# Fitting an antibody to 3-aminobutyryl-CoA ammonia lyase

How does a binder grip a surface where charged side chains are mixed with greasy ones? That is the problem at this site on a Clostridium enzyme, 3-aminobutyryl-CoA ammonia lyase, whose strands and loops display arginines, lysines and acids alongside phenylalanine and methionine. Every structure and binding effect described here is computed rather than measured.

Target sequence: MAFVKPEKNYETMIRVRLSSGDAHYAGELVNGSHAIELMGDAATELMIMHDGNEGQCIGYDTIQFTAPMYAGDFLEVAARIIGIEGNKRKVQCRAFKIATNARIKEQDSAVDVLETPVMTSEAIATYVVPEK

Starting antibody Fv: VH: DVQLQESGPSLVKPSQTLSLTCSVTGDSVSSDYWSWIRKFPGNRLEYMGYVFGRGYTFYNPSLKSRISITRDTSKNQYYLDLNSVTTEDTATYYCANEDLDYWGQGTLVTVSA VL: DIVLTQSPATLSVTPGNSVSLSCRASQSINDLLHWYQQKSHESPRLLIKYATSRESGIPSRFRGRGRGTRFRLSINSVETEDFGMYFCQQFLTSPTTFGGGTKLEIK

Modelled complex:
Amino acid sequence: MAFVKPEKNYETMIRVRLSSGDAHYAGELVNGSHAIELMGDAATELMIMHDGNEGQCIGYDTIQFTAPMYAGDFLEVAARIIGIEGNKRKVQCRAFKIATNARIKEQDSAVDVLETPVMTSEAIATYVVPEK
Amino acid sequence: DVQLQESGPSLVKPSQTLSLTCSVTGDSVSSDYWSWIRKFPGNRLEYMGYVFGRGYTFYNPSLKSRISITRDTSKNQYYLDLNSVTTEDTATYYCANEDLDYWGQGTLVTVSA
Amino acid sequence: DIVLTQSPATLSVTPGNSVSLSCRASQSINDLLHWYQQKSHESPRLLIKYATSRESGIPSRFRGRGRGTRFRLSINSVETEDFGMYFCQQFLTSPTTFGGGTKLEIK
Repeated sequence: MAFVKPEKNYETMIRVRLSSGDAHYAGELVNGSHAIELMGDAATELMIMHDGNEGQCIGYDTIQFTAPMYAGDFLEVAARIIGIEGNKRKVQCRAFKIATNARIKEQDSAVDVLETPVMTSEAIATYVVPEK
Repeated sequence: DVQLQESGPSLVKPSQTLSLTCSVTGDSVSSDYWSWIRKFPGNRLEYMGYVFGRGYTFYNPSLKSRISITRDTSKNQYYLDLNSVTTEDTATYYCANEDLDYWGQGTLVTVSA
Repeated sequence: DIVLTQSPATLSVTPGNSVSLSCRASQSINDLLHWYQQKSHESPRLLIKYATSRESGIPSRFRGRGRGTRFRLSINSVETEDFGMYFCQQFLTSPTTFGGGTKLEIK
């Protein structure tokens, strides 16, 4: 038995804003583990939509952090099923930064909306659901 | 079934912008990821990037600020723009879905003075 | 970027004989590797998904194996329509990358 593509393209997306409470490092930098949590949330919604079950993450093939995240950033976090084998689902997750602080002197509330969103994180995870 | 077809010029002069169109049938460009790949003389394949969802993109770092991938949902098309081309950009250009199981026929673009 | 090294670069074979093509990754990619065939004047065709899973419509003479860093594509009893280029592709991390290819040609 081997992985096959799902019959339908199932995708989810959640949008979040990173808070100062999410920033654990110098310069308002947000921990990569928070990106993993958000990717898990997107993947769980996807599993509900596809299987009617949250499923259980049993591991990751890869997790990569490709750009920094800061408090105040707006992210969109997407998930899609890229493979199915029996009760297993390979889920690809990606987080995109779509708005960030403009860093203009004397305009602390200025925000850049990015014309080209920047991918900050990606992962491939395996989820399992109960056998039928 | 999904079908993809590349179109655009076959000859581009150095320093100009290479612009290609991919026409998609059997699926919507507003769903899933849609990619560009090129094959150089000598058979080396390079993944160039994708457009996804509401217009989010990923670009191969090797192409950085030279590449732009966009879409037009009303025409069900997506586009490649590659700026400031050199003869090293001579290649066959393919559009494909993200899983790379559906490919266009490819279009050869020669960059020559 | 993850580098995929394919060998040999060219493989000459008489139809009816069997061959094995190699793809080696610069780091573990688990089973996240696809194989493609590209005949002259055609676009690439997906043959094998996830290192071992034949795409629909692919003859059983094509077999993929491997995991981690070492992968092989076997073709039992090569037929004349099998000549062309073969590429491996990793999709563990972005950007996806391809091997340099193996040309399968008639001996």

Numbering runs sequentially along each chain. Binder residues are marked HC (heavy chain) or LC (light chain), and unmarked residues belong to the target. Each step tests one mutation against the working design, the best so far.

## Step 1: HC position 102

Problem: What would you expect from changing HC tyrosine 102 to phenylalanine?

Solution: Expect roughly unchanged binding. Neither ring makes lasting contact with the target from this CDR-H3 position, so the hydroxyl probably has little to contribute. Elsewhere, LC Ser53 loses a hydrogen bond to the Phe3 backbone. The tyrosine stays.

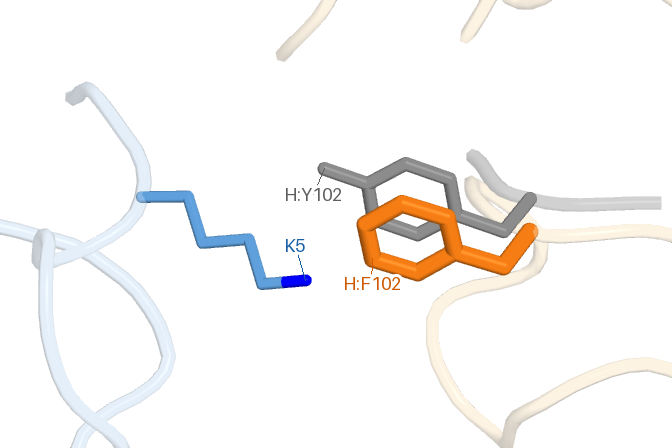
HC tyrosine 102 to phenylalanine, with the old side chain gray, the new one orange and target Lys5 blue. Throughout, dashed lines are the polar contacts of just the one model drawn; some don't hold up in repeat predictions, and the text doesn't count them.

## Step 2: HC position 56

Problem: Does mutating HC tyrosine 56 to glycine make the association less stable?

Solution: No, the predicted association becomes more stable, and the glycine is carried forward. In CDR-H2, the tyrosine lies against Met13, Glu76, Ile98 and Pro117 and hydrogen-bonds to Glu76, whereas glycine only grazes Phe96 and Pro117.

The neighbors also rearrange. HC Tyr33 reaches Phe96, HC Thr57 meets Thr116, and HC Arg54 settles on Met13, giving up both a salt bridge to Glu76 and an unfavorable closeness to Arg15. Despite its contacts, the large ring may keep the loop from seating well.

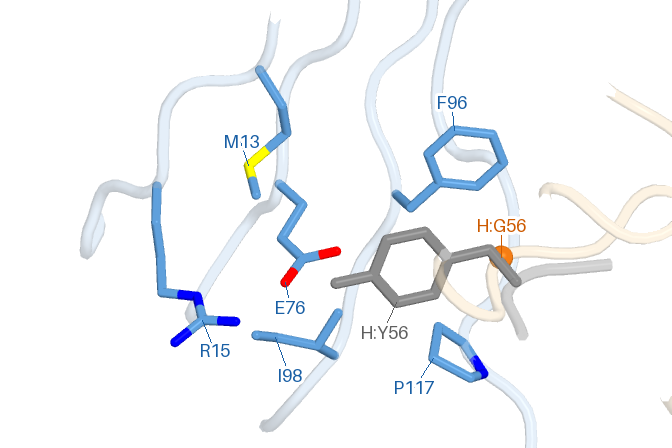
HC tyrosine 56 to glycine, with target Met13, Arg15, Glu76, Phe96, Ile98 and Pro117.

## Step 3: HC position 56

Problem: Does changing HC glycine 56 to leucine gain or lose affinity?

Solution: Neither; predicted affinity is conserved. Leucine rests on Phe96 and Pro117, but the contacts just gained by HC Tyr33, HC Arg54 and HC Thr57 disappear, and HC Arg54 returns to Glu76 and Arg15. Gains and losses may cancel. Glycine remains.

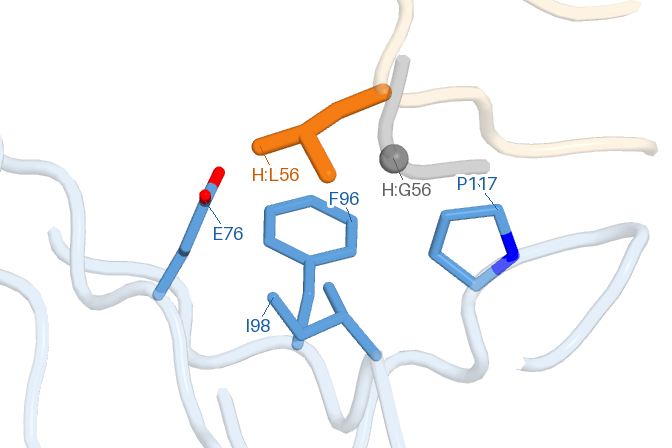
HC glycine 56 to leucine, with target Glu76, Phe96, Ile98 and Pro117.

## Step 4: LC position 91

Problem: Is LC phenylalanine 91 to tyrosine a neutral change?

Solution: Yes, it is predicted to be neutral. The CDR-L3 phenylalanine just brushes Ile82 and Ile124, while tyrosine hydrogen-bonds to Arg80 and Gln92. Those bonds may only repay the cost of taking polar groups out of water. The mutation is not kept.

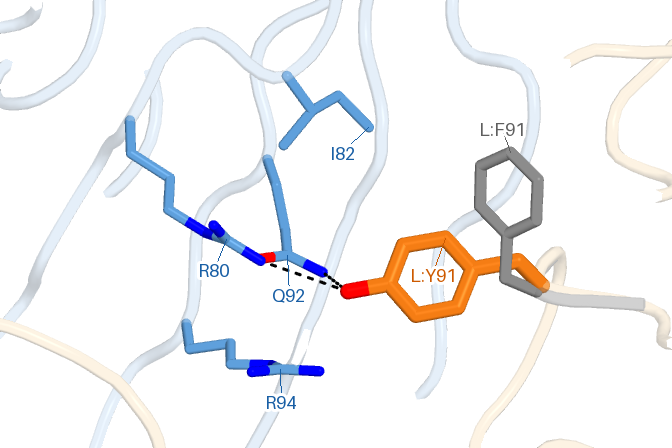
LC phenylalanine 91 to tyrosine, with target Arg80, Ile82, Gln92 and Arg94.

## Step 5: HC position 32

Problem: Does the variant taking HC aspartate 32 to glutamate bind more or less avidly?

Solution: About equally, in the model. The longer CDR-H1 acid gives up a salt bridge to Arg80 but touches and hydrogen-bonds to Asn9, and the backbone bond to Glu11 survives. This looks like an even trade, and aspartate stays.

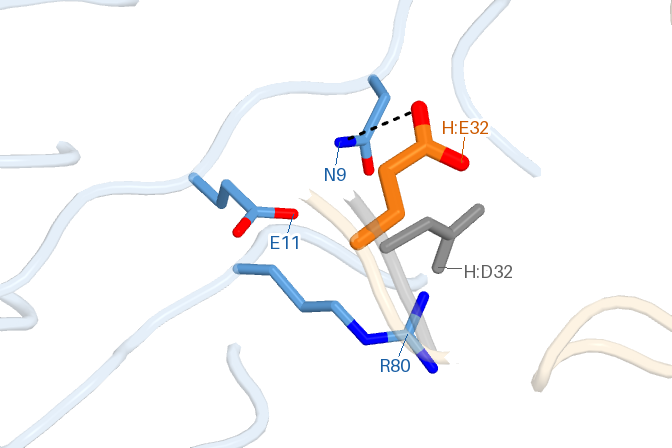
HC aspartate 32 to glutamate, with target Asn9, Glu11 and Arg80.

## Step 6: HC position 56

Problem: What does HC glycine 56 to isoleucine do to binding?

Solution: It leaves predicted binding about the same. The branched side chain reaches Glu76, Phe96 and Pro117, while HC Tyr33 slips off Arg94 and Phe96. As with leucine, local packing seems to come at a neighbor's expense. The working design keeps glycine.

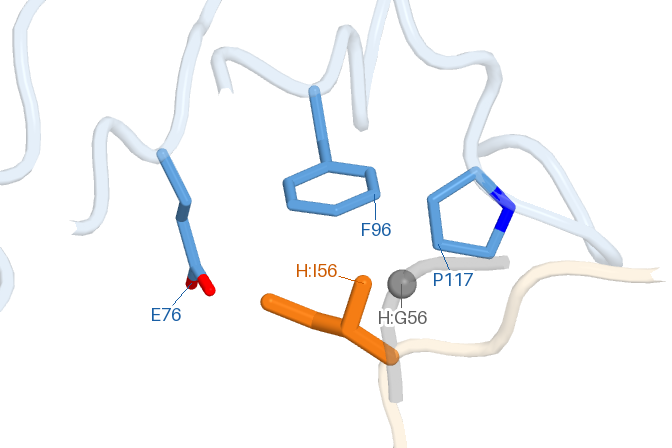
HC glycine 56 to isoleucine, with target Glu76, Phe96 and Pro117.

## Step 7: LC position 32

Problem: What would you expect from mutating LC leucine 32 to methionine?

Solution: Expect much the same binding. Both CDR-L1 side chains lean on Asp61 and Lys90. Methionine also reaches Ile124, but LC Tyr50 trades Lys90 for Gly83. Either nonpolar chain appears adequate, and leucine is retained.

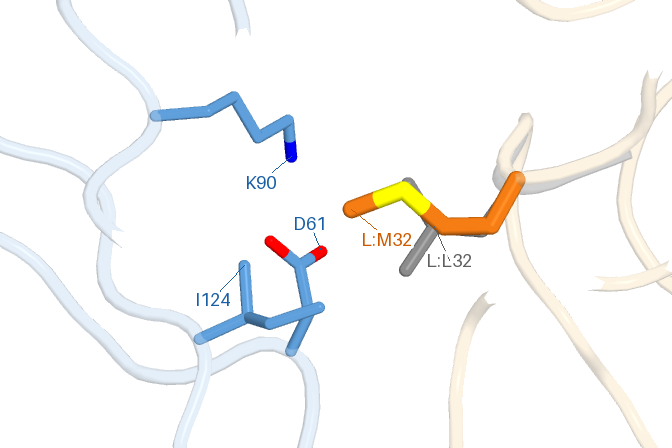
LC leucine 32 to methionine, with target Asp61, Lys90 and Ile124.

## Step 8: HC position 56

Problem: Does HC glycine 56 to proline destabilize the association?

Solution: No, computed stability is about the same, so glycine stays. Proline sits against Glu76, Phe96 and Pro117, while HC Tyr33 and HC Tyr50 lose some packing. Since rigid proline and two sizable aliphatic residues all match glycine, the gain in step 2 probably comes from removing tyrosine rather than adding flexibility.

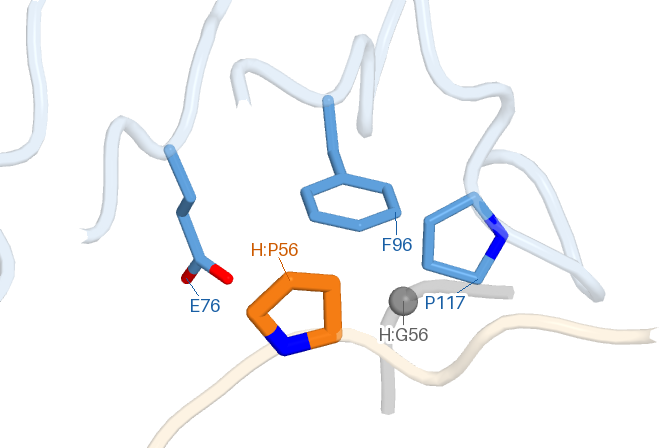
HC glycine 56 to proline, with target Glu76, Phe96 and Pro117.

## Step 9: LC position 96

Problem: Does changing LC threonine 96 to tyrosine gain or lose affinity?

Solution: It gains predicted affinity and joins the working design. Threonine has no stable contact from this CDR-L3 position, whereas tyrosine hydrogen-bonds to Gln92 and Arg94 without disturbing other contacts. The ring likely spans a gap and delivers its hydroxyl to both partners. Step 4 also adds two hydrogen bonds, with no computed gain, so placement seems to matter.

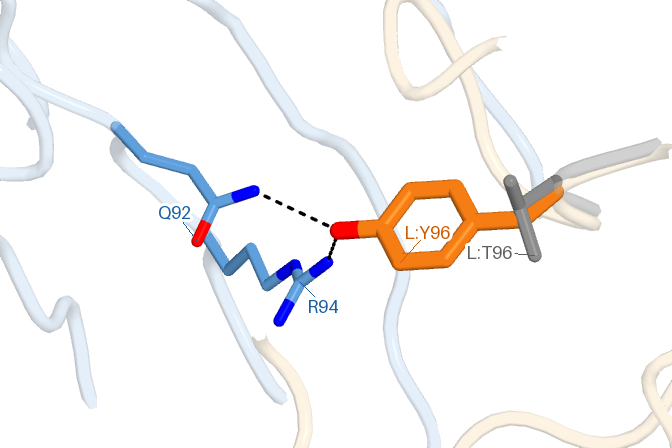
LC threonine 96 to tyrosine, with target Gln92 and Arg94.

## Step 10: LC position 50

Problem: Is LC tyrosine 50 to phenylalanine neutral for binding?

Solution: Yes, according to the prediction. This CDR-L2 ring loses its hydrogen bond to the Ile82 backbone, but still covers Phe3 and Lys90 and now touches Gly83. The hydroxyl appears dispensable while the ring remains. Tyrosine is kept.

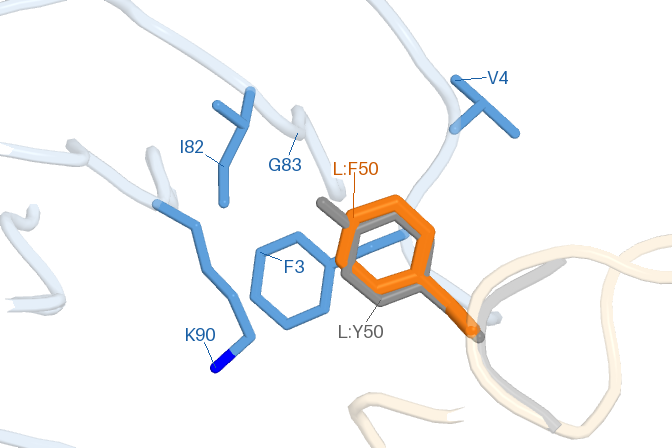
LC tyrosine 50 to phenylalanine, with target Phe3, Val4, Ile82, Gly83 and Lys90.

## Step 11: HC position 52

Problem: With HC phenylalanine 52 changed to leucine, does the antibody bind more or less avidly?

Solution: Less avidly, by prediction, so phenylalanine stays. Its ring in CDR-H2 covers Ala78 and Phe96, while leucine reaches only Phe96. HC Tyr33 also leaves Phe96, HC Asp32 loses its salt bridge to Arg80, and HC Thr57 loses a backbone hydrogen bond to Met119. The broad, flat ring probably both fills this nonpolar patch and positions its neighbors.

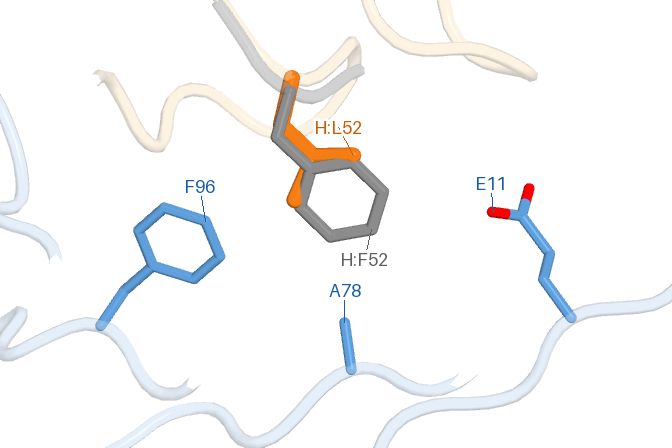
HC phenylalanine 52 to leucine, with target Glu11, Ala78 and Phe96.

## Step 12: HC position 33

Problem: What does HC tyrosine 33 to alanine do to binding?

Solution: It severely impairs predicted binding and is discarded. The CDR-H1 tyrosine lies against Arg80, Arg94 and Phe96, and alanine holds none of them. The salt bridge from HC Asp32 to Arg80 also goes, as do the backbone bonds from HC Thr57 to Pro117 and Met119. Aromatic rings pair well with both arginine and phenylalanine, so this one likely anchors the surrounding interface.

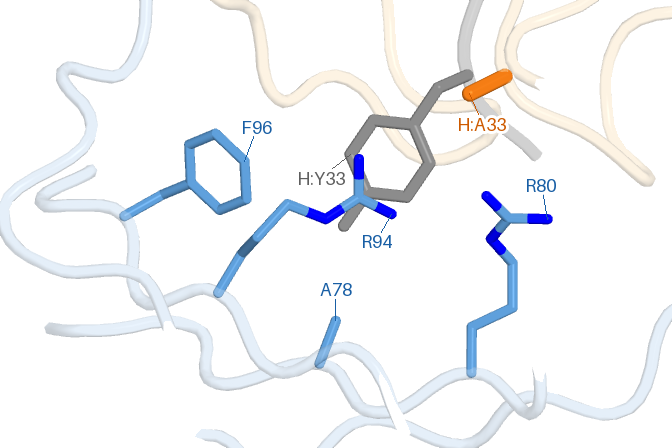
HC tyrosine 33 to alanine, with target Ala78, Arg80, Arg94 and Phe96.

## Step 13: HC position 58

Problem: What would you expect from mutating HC phenylalanine 58 to lysine?

Solution: Expect weaker binding. Both CDR-H2 side chains touch Met119, but a flexible, charged chain is probably a poorer partner for methionine than a ring is. In addition, LC Ser94 loses its backbone hydrogen bond to Gln64, and HC Arg54 approaches the like-charged Arg15. Phenylalanine remains.

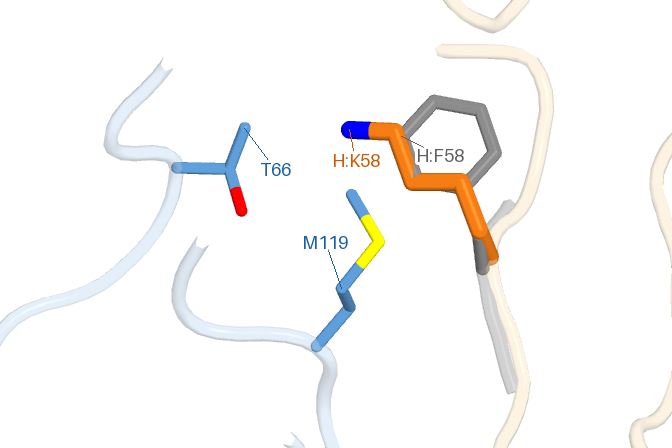
HC phenylalanine 58 to lysine, with target Thr66 and Met119.

## Step 14: LC position 49

Problem: Does LC lysine 49 to valine make the association less stable?

Solution: No, the modelled association becomes more stable, and valine is carried forward. This framework lysine only skims Lys5, whereas valine nestles against it. The adjacent LC Tyr50 gains contact with Val4 and a hydrogen bond to the Gly83 backbone, although HC Asp99 loses its salt bridge to Lys5. Removing a positive charge beside Lys5 plausibly lets the target's N-terminal segment fit more closely.

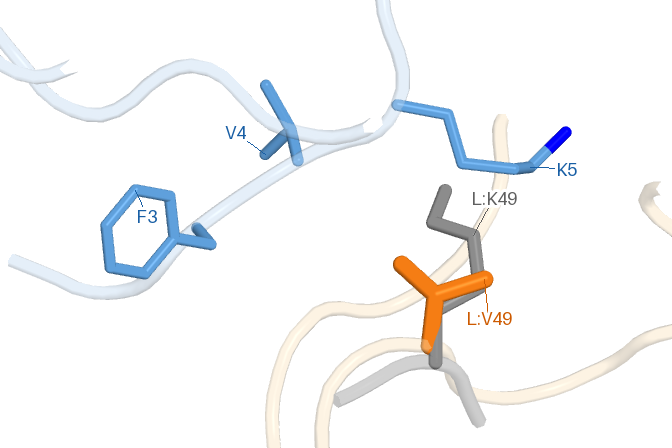
LC lysine 49 to valine, with target Phe3, Val4 and Lys5.

## Step 15: HC position 54

Problem: Does changing HC arginine 54 to glutamine gain or lose affinity?

Solution: Neither; computed affinity holds steady. Both CDR-H2 residues rest on Met13, suggesting that the charge adds little here. Elsewhere, HC Tyr59 gains contact with Thr116 and HC Asp32 loses its salt bridge to Arg80. Arginine stays.

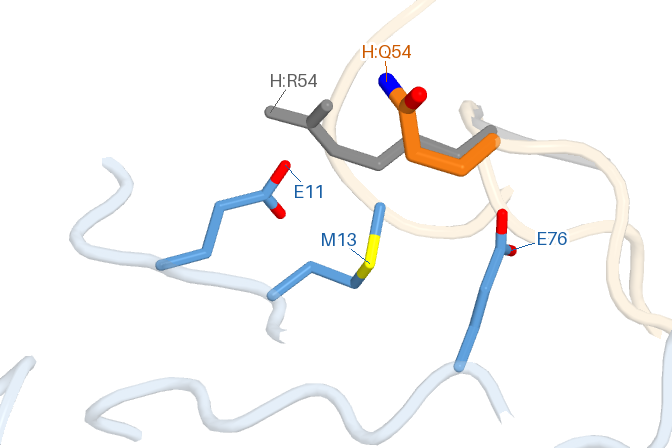
HC arginine 54 to glutamine, with target Glu11, Met13 and Glu76.

## Step 16: HC position 99

Problem: Is HC aspartate 99 to asparagine a neutral change?

Solution: Yes, it is predicted to be neutral. The CDR-H3 aspartate forms a salt bridge with Arg80, which asparagine scarcely contacts. The neighboring HC Glu98 takes over that pairing, probably making up for the loss. Aspartate is retained.

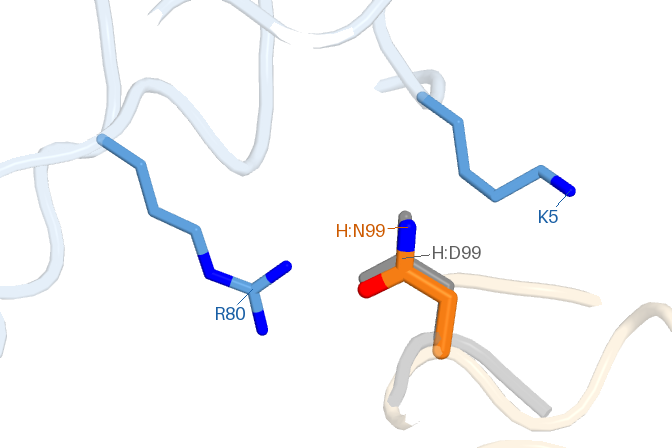
HC aspartate 99 to asparagine, with target Lys5 and Arg80.

## What this target wants from a binder

The best design overall combines HC tyrosine 56 to glycine, LC threonine 96 to tyrosine and LC lysine 49 to valine. It is predicted to bind far better than the starting antibody, with a confidently modelled interface.

Final sequence: VH: DVQLQESGPSLVKPSQTLSLTCSVTGDSVSSDYWSWIRKFPGNRLEYMGYVFGRGGTFYNPSLKSRISITRDTSKNQYYLDLNSVTTEDTATYYCANEDLDYWGQGTLVTVSA VL: DIVLTQSPATLSVTPGNSVSLSCRASQSINDLLHWYQQKSHESPRLLIVYATSRESGIPSRFRGRGRGTRFRLSINSVETEDFGMYFCQQFLTSPYTFGGGTKLEIK

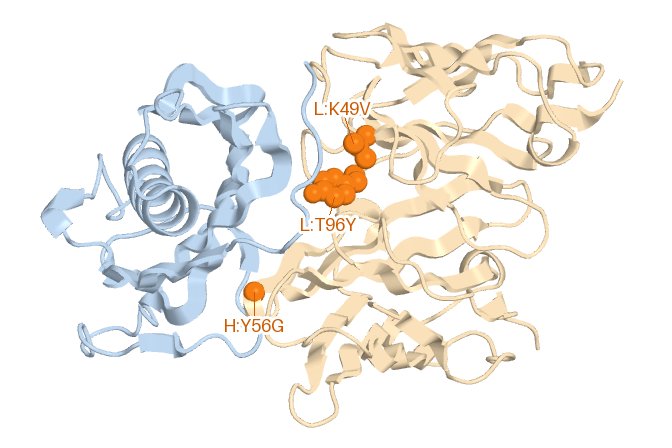
The whole final complex, with the target pale blue, the binder pale orange and the side chains that differ from the start as orange spheres.

The predictions favor an aromatic core: above all HC Tyr33 against Arg80, Arg94 and Phe96, supported by HC Phe52 over Ala78 and Phe96 and by HC Phe58 on Met119. They also favor a tyrosine at LC 96 to reach Gln92 and Arg94, and a small, uncharged side chain at LC 49 beside Lys5.

Acids meet the target's positive charges, with HC Asp32, HC Glu98 and HC Asp99 at the two arginines and HC Asp101 and LC Glu55 at Lys5, though a single salt bridge can be replaceable. Glycine, leucine, isoleucine and proline all serve at HC 56, and either ring tested serves at LC 50 and LC 91.

The predictions argue against tyrosine at HC 56, lysine at HC 58 or LC 49, and shrinking the rings at HC 33 and HC 52.